Target: Type II toxin-antitoxin system RelE/ParE family toxin, from Myxococcota

Target sequence: MFLPAHPEALFELNQAVAWHEHERPGYGALLFAEVERKVAQAARLPRSGAPLPGFEAHHDVRKYVVRRFRYLVITALVDERLRVIAVAHTSREPGYWRDRLI

Starting binder sequence: QLAESFFAFRSDEEAEEYAKEFVKVFKAKYGDKFSEAELEEFLKGFLANHLRFLPEEKREKYFKFFLDALRNS

Computed backbone of the complex, before any changes:
């Protein structure tokens, strides 16, 4: 059972897409497609992402590496439903999205 | 099917509650940078891109949930 993505994850995605599209035309669309592929993978195989240590077990926090780009898709269980909680650039402080678990 | 994974709402009630959550975060991020009219135009553009794959009836209904949430916040 899926939750809609956390709003901050959508803002992160849109900012990343806009930035890459500005840097190289067409690359924002490529990034979006790769993120969609990882979200679809998480939906079909919710335990296929790499588990992240340091979080409550019931949240089952996992990361998915976005191929060709320096981003991670972060997923978690919130009220037993899978949610995309971040589209995180790898340069950001690990776990900065922790407050989105509640 | 999970084709619209970012906006995979189970019910209209879930979509309306999500719209309130979304607008709260949206205003926290952009509310001090834009006028009310500019915020509304920004929101419309943002949502049109993300809702475009939903059936027209759902798209219009859910779009209204977000706009009403913004105007009532």
């Amino acid at each position: 059972m899926f939750l809609p993505a956390h709003p901050e994850a959508l803002f992160e995605l849109n900012q990343a897409v806009a930035w890459h599209e500005h840097e190289r035309p067409g690359y924002g669309a490529l990034l979006f497609a790769e993120v969609e592929r990882k979200v679809a993978q998480a939906a079909r195989l919710p335990r296929s992402g790499a588990p992240l240590p340091g979080f409550e077990a019931h949240h089952d926090v996992r990361k998915y590496v976005v191929r060709r780009f320096r981003y991670l898709v972060i997923t978690a269980l919130v009220d037993e439903r899978l949610r995309v909680i971040a589209v995180a650039h790898t340069s950001r402080e690990p776990g900065y999205w922790r407050d989105r678990l509640i | 099917q999970l084709a619209e994974s970012f906006f995979a709402f189970r019910s209209d009630e879930e979509a309306e509650e999500y719209a309130k959550e979304f607008v709260k975060v949206f205003k926290a991020k952009y509310g001090d940078k834009f006028s009310e009219a500019e915020l509304e135009e920004f929101l419309k553009g943002f949502l049109a891109n993300h809702l475009r794959f939903l059936p027209e009836e759902k798209r219009e209904k859910y779009f209204k949930f977000f706009l009403d949430a913004l105007r009532n916040s």

All structures and effects described here were computed from models of the binding interface, and none was measured.

## Mutant 1: Phe22→Leu

Phe22→Leu, in the binder's first helix, was predicted to be harmless, leaving binding about where it started. Phenylalanine had rested against the target's Pro7 and Phe11, and leucine reached the same residues. This suggested that a nonpolar side chain could serve here without an aromatic ring. With nothing gained, the starting design was kept.

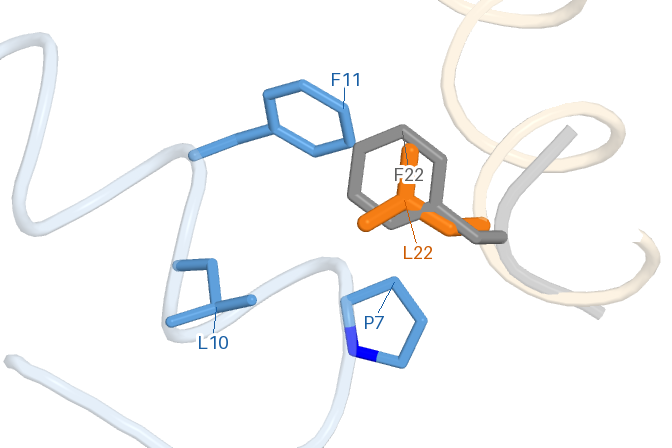
Binder Phe22→Leu beside target Pro7, Leu10 and Phe11, with the old side chain in gray, the new one in orange and the target's residues in blue. In every panel, a dashed line is a polar contact in that particular model; the text counts only contacts that most of the models share.

## Mutant 2: Tyr18→Phe

Tyr18→Phe, also in the first helix, was predicted to diminish binding. Tyrosine had lain against the target's Pro4 and Pro7 and hydrogen-bonded to the backbone of its Ala5. Phenylalanine keeps the ring but lacks the hydroxyl, so losing that bond was a plausible cause. The mutant could not be placed reliably on the target, which left its contacts unknown, and tyrosine stayed.

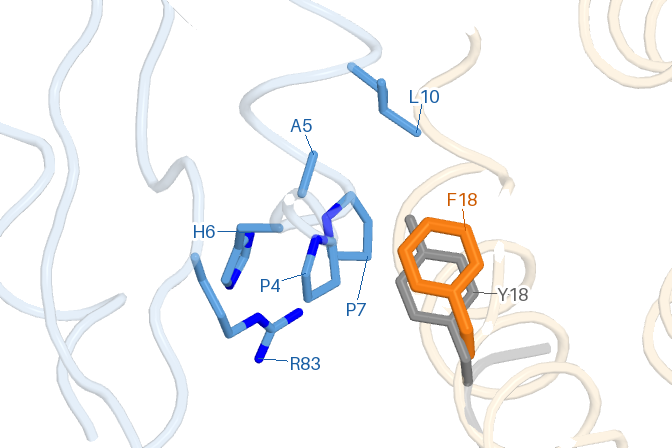
Binder Tyr18→Phe with target Pro4, Ala5, Pro7 and nearby residues.

## Mutant 3: Lys29→Ala

Replacing a first-helix lysine, Lys29→Ala, was predicted to diminish binding sharply. Lysine had formed a salt bridge with the target's Glu8 while leaning on its Phe11, a pairing that suits a long hydrocarbon stem with a charged tip. Alanine has neither the reach nor the charge. No dependable model of the complex emerged to show which loss mattered more, and the change was dropped.

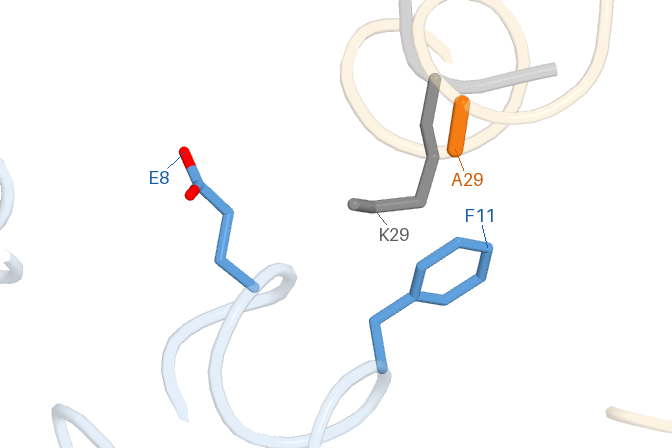
Binder Lys29→Ala with target Glu8 and Phe11.

## Mutant 4: Glu21→Lys

The charge reversal Glu21→Lys was predicted to be harmful. From the first helix, glutamate had touched the target's Pro7 and formed a salt bridge with its Arg83. Lysine would remove that attraction and could put one positive charge beside another. This remained an inference, since the mutant's position on the target was uncertain. Glutamate was retained.

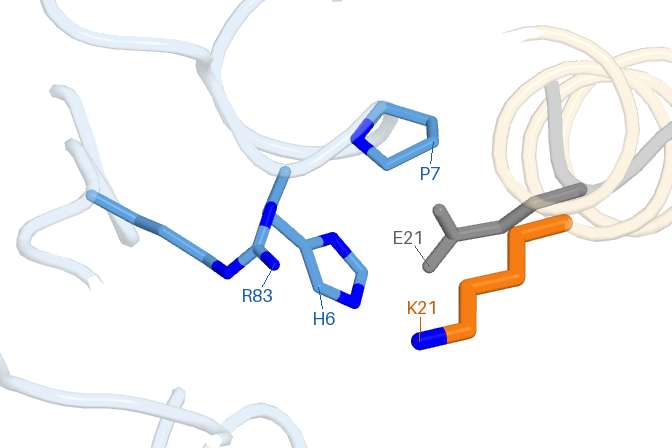
Binder Glu21→Lys with target His6, Pro7 and Arg83.

## Mutant 5: Phe22→Asp

Phe22→Asp was predicted to be very harmful. The target's Pro7 and Phe11 had offered a nonpolar surface to phenylalanine, and to leucine in the earlier mutant. Aspartate is short and charged, and would probably cover that surface poorly while paying to shed its surrounding water. The modelling gave no trustworthy bound arrangement, and the starting sequence remained the best design so far.

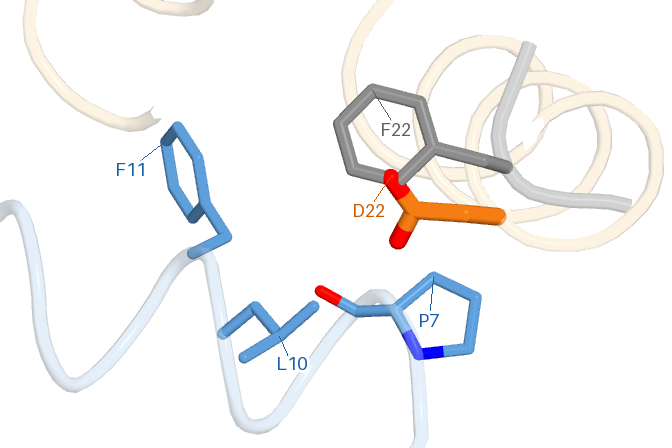
Binder Phe22→Asp with target Pro7, Leu10 and Phe11.

## Mutant 6: Phe46→Gln

In the binder's second helix, Phe46→Gln was predicted to boost binding greatly. Phenylalanine had sat against the target's Leu10, Phe11 and Asn14. Glutamine gave up the contacts with Leu10 and Phe11 and instead hydrogen-bonded to Asn14, through backbone as well as side-chain atoms. Elsewhere, the binder's Tyr30 came into contact with target Phe11.

An amide can both donate and accept hydrogen bonds, so it probably suited asparagine better than a bare ring did. The new Tyr30 contact may also have made up for some of the lost nonpolar cover. This mutant became the best design so far.

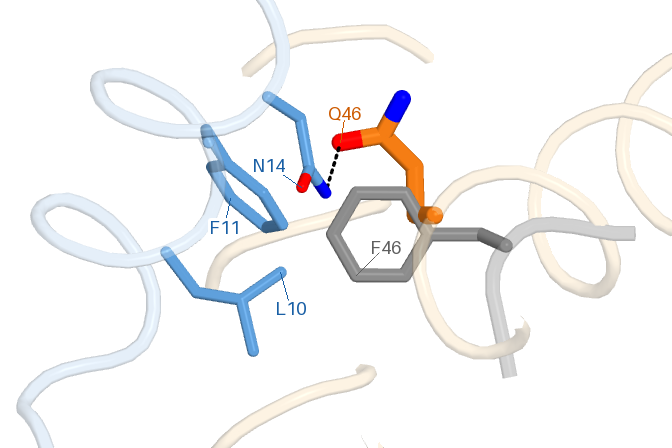
Binder Phe46→Gln with target Leu10, Phe11 and Asn14.

## Mutant 7: Phe53→Lys

Phe53→Lys, further along the second helix, was predicted to be helpful. Phenylalanine had contacted only the target's Phe32. Lysine kept that contact and added a salt bridge to target Glu36. The added charge pairing was the likely benefit, since a flexible lysine can run along a ring and still reach an acid beyond it. Lys53 was carried forward with Gln46.

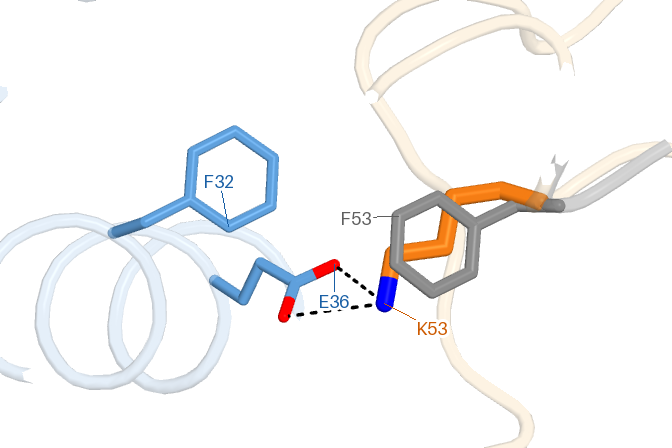
Binder Phe53→Lys with target Phe32 and Glu36.

## Mutant 8: Ser5→Leu

Ser5→Leu, in the binder's N-terminal loop, was predicted to diminish binding. Serine had only grazed the target's Phe2 and Val39, whereas leucine pressed against both and reached target Ala43. Extra nonpolar contact would ordinarily be welcome, so the contacts did not explain the loss. The loop may have accommodated a small side chain more easily. Serine was kept.

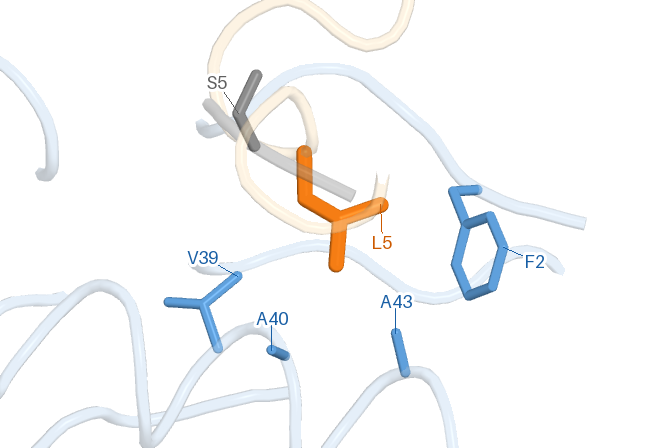
Binder Ser5→Leu with target Phe2, Val39, Ala40 and Ala43.

## Mutant 9: Phe9→His

A large drop in binding was predicted for Phe9→His, in the same loop. Phenylalanine had lain against the target's Pro4, and aromatic faces generally pair well with proline rings. Histidine is smaller and more polar, and may have been a poorer partner. The mutant had no reliable placement in which to check this, and it was set aside.

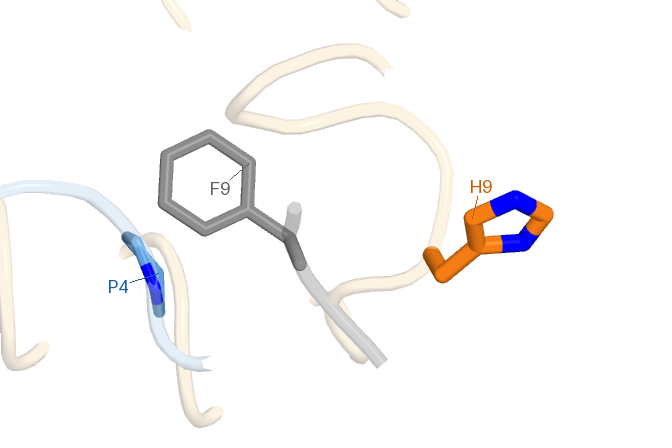
Binder Phe9→His beside target Pro4, with the mutant laid onto the earlier design's pose.

## Mutant 10: Phe22→Tyr

Adding a hydroxyl with Phe22→Tyr was predicted to be harmful. In the best design so far, phenylalanine touched the target's Pro7, Leu10 and Phe11. Tyrosine kept Pro7 and Leu10 but lost Phe11, and a new contact between binder Glu4 and target Ala40 did not make up the difference.

Taken with the leucine and aspartate mutants, this suggested that the site preferred a wholly nonpolar side chain able to reach target Phe11. Phe22 stayed.

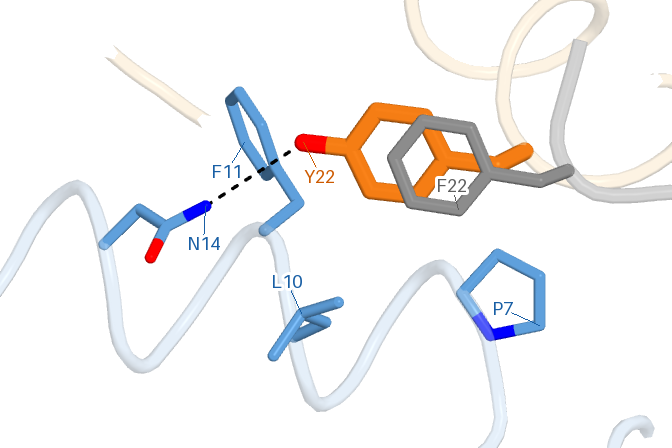
Binder Phe22→Tyr with target Pro7, Leu10, Phe11 and Asn14.

## Mutant 11: His50→Ser

His50→Ser, in the second helix, was predicted to diminish binding. Histidine had contacted the target's Leu10 and Phe32 while hydrogen-bonding to its Asn14. Serine was left with only a glancing touch on Leu10. Although it can form hydrogen bonds, it was apparently too short to reach Asn14, and it had no ring to cover the nonpolar neighbours. The change was not adopted.

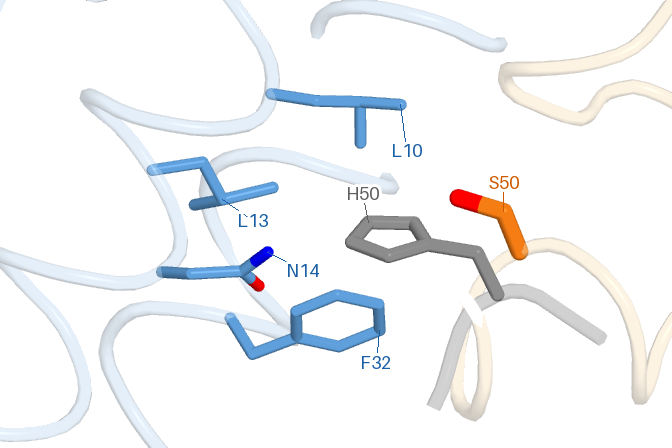
Binder His50→Ser with target Leu10, Leu13, Asn14 and Phe32.

## Mutant 12: Val25→His

Back in the first helix, Val25→His was predicted to boost binding. Valine had touched the target's Pro7, Glu8 and Phe11, but could offer nothing to the glutamate's carboxylate. Histidine remained against Pro7 and Phe11 and formed a hydrogen bond with Glu8. Its polar ring seemed well matched to this border between nonpolar and charged surface. His25 joined Gln46 and Lys53 in the best design so far.

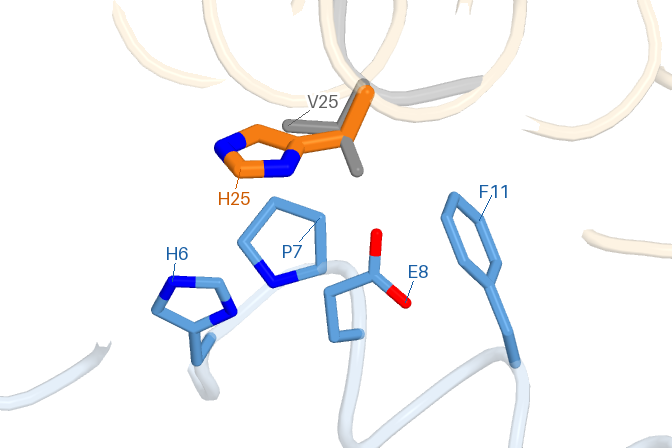
Binder Val25→His with target His6, Pro7, Glu8 and Phe11.

## Mutant 13: Asn49→Val

Asn49→Val, in the second helix, was predicted to be harmless, with no clear gain or loss. Both side chains rested on the target's Phe32. The binder's Lys53, which no longer touched that ring in the best design so far, also regained its contact. Making position 49 nonpolar appeared to add little, so asparagine was left in place.

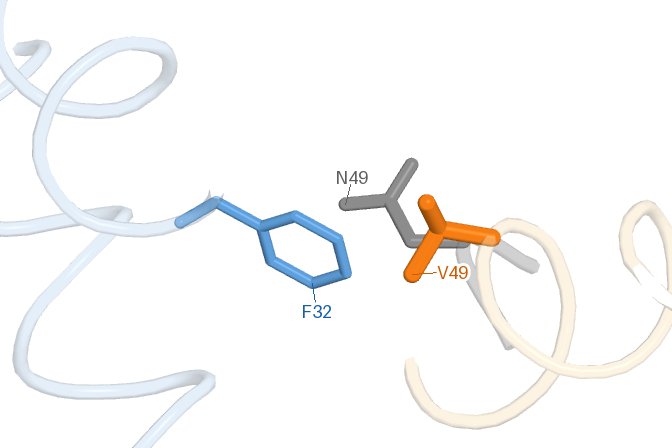
Binder Asn49→Val with target Phe32.

## Mutant 14: Ser5→Leu

Made again, now with His25 present, Ser5→Leu was predicted to be very harmful. Serine had only brushed the target's Phe2, while leucine lay against target Val39 and Ala40. The binder's Ala8 picked up a contact with target Phe2, and its Phe6 lost one with target Val35.

These shifts suggested that the larger side chain disturbed how the loop sat, though they did not clearly account for so large a loss. In both backgrounds leucine made more contact and fared worse, and serine again stayed.

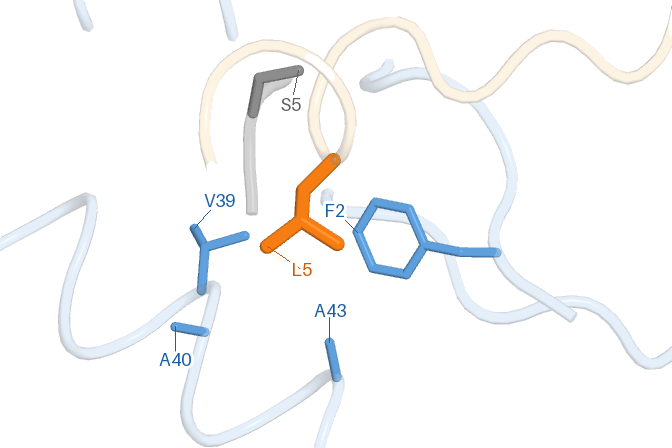
Binder Ser5→Leu in the His25 background, with target Phe2, Val39, Ala40 and Ala43.

## Mutant 15: Glu14→Ala

Glu14→Ala, early in the first helix, was predicted to diminish binding. Glutamate had formed a salt bridge with the target's Arg81, and alanine made no lasting contact with the target. Further away, the backbone hydrogen bond between binder Phe6 and target Ala5 disappeared, as did the contact between binder His50 and target Leu10. The salt bridge may therefore have helped hold the wider interface in position. Glutamate was retained.

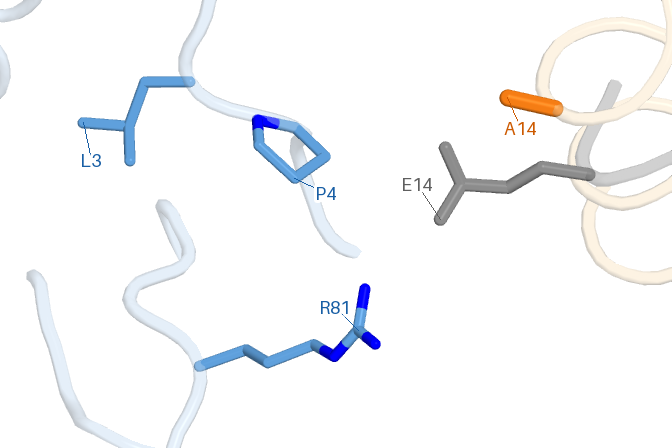
Binder Glu14→Ala with target Leu3, Pro4 and Arg81.

## Mutant 16: Tyr18→Phe

Tyr18→Phe, repeated on the best design so far, was again predicted to be harmful. This time its contacts could be examined. Phenylalanine stayed against the target's Pro4 and Pro7 and added target Leu10, while binder Lys53 touched target Phe32. The hydrogen bond to the backbone of target Ala5 was gone, however. With the ring contacts preserved, the missing hydroxyl was the likeliest explanation for both results at this position, and tyrosine was kept.

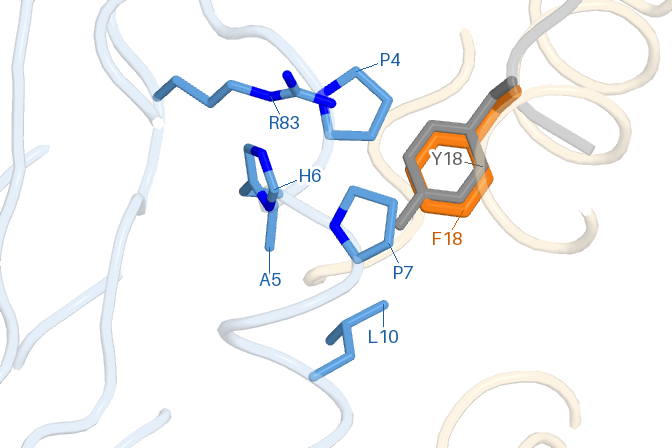
Binder Tyr18→Phe in the His25/Gln46/Lys53 background, with target Pro4, Ala5, Pro7, Leu10 and nearby residues.

## The resulting design

The best design overall carried Val25→His/Phe46→Gln/Phe53→Lys. It was predicted to bind far better than the starting design, and its interface was modelled with confidence.

Final binder sequence: QLAESFFAFRSDEEAEEYAKEFVKHFKAKYGDKFSEAELEEFLKGQLANHLRKLPEEKREKYFKFFLDALRNS

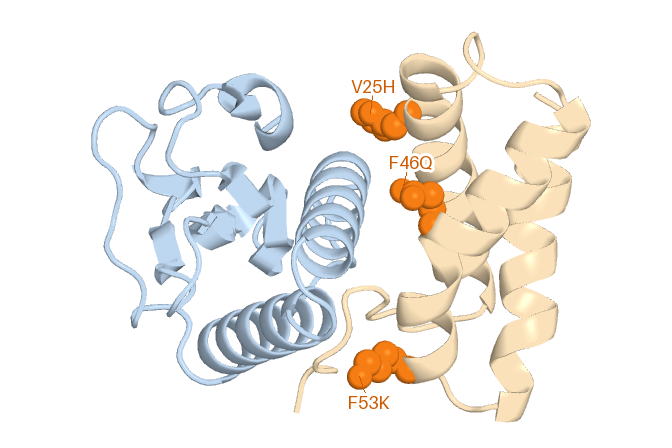
The whole final complex, with the target in pale blue, the binder in pale orange and the side chains that differ from the start as orange spheres.

## What this target wants from a binder

The predictions favored nonpolar cover over the target's Pro4, Pro7, Leu10 and Phe11. On the binder, that meant phenylalanine at position 9, phenylalanine or leucine at 22, and tyrosine at 18, where the hydroxyl could reach the target's backbone. Binder Phe6, Phe7 and Phe26 also covered nonpolar target surface, but were never varied.

Around that core, the predictions favored side chains matched to the target's polar groups. Binder Glu14 and Glu21 paired with target Arg81 and Arg83, respectively, and binder Lys29 and Lys53 with target Glu8 and Glu36. Binder His25 hydrogen-bonded to target Glu8, and binder Gln46 and His50 to target Asn14. Every retained change replaced a nonpolar side chain with one that found a polar partner. Binder position 49 accepted either asparagine or valine.

The predictions argued against polar substitutions at binder positions 9 and 22, removing the Tyr18 hydroxyl, reversing the charge at 21, and shortening the side chains at 14, 29 or 50. They also favored small serine over leucine at binder position 5, where added nonpolar contact came with weaker predicted binding.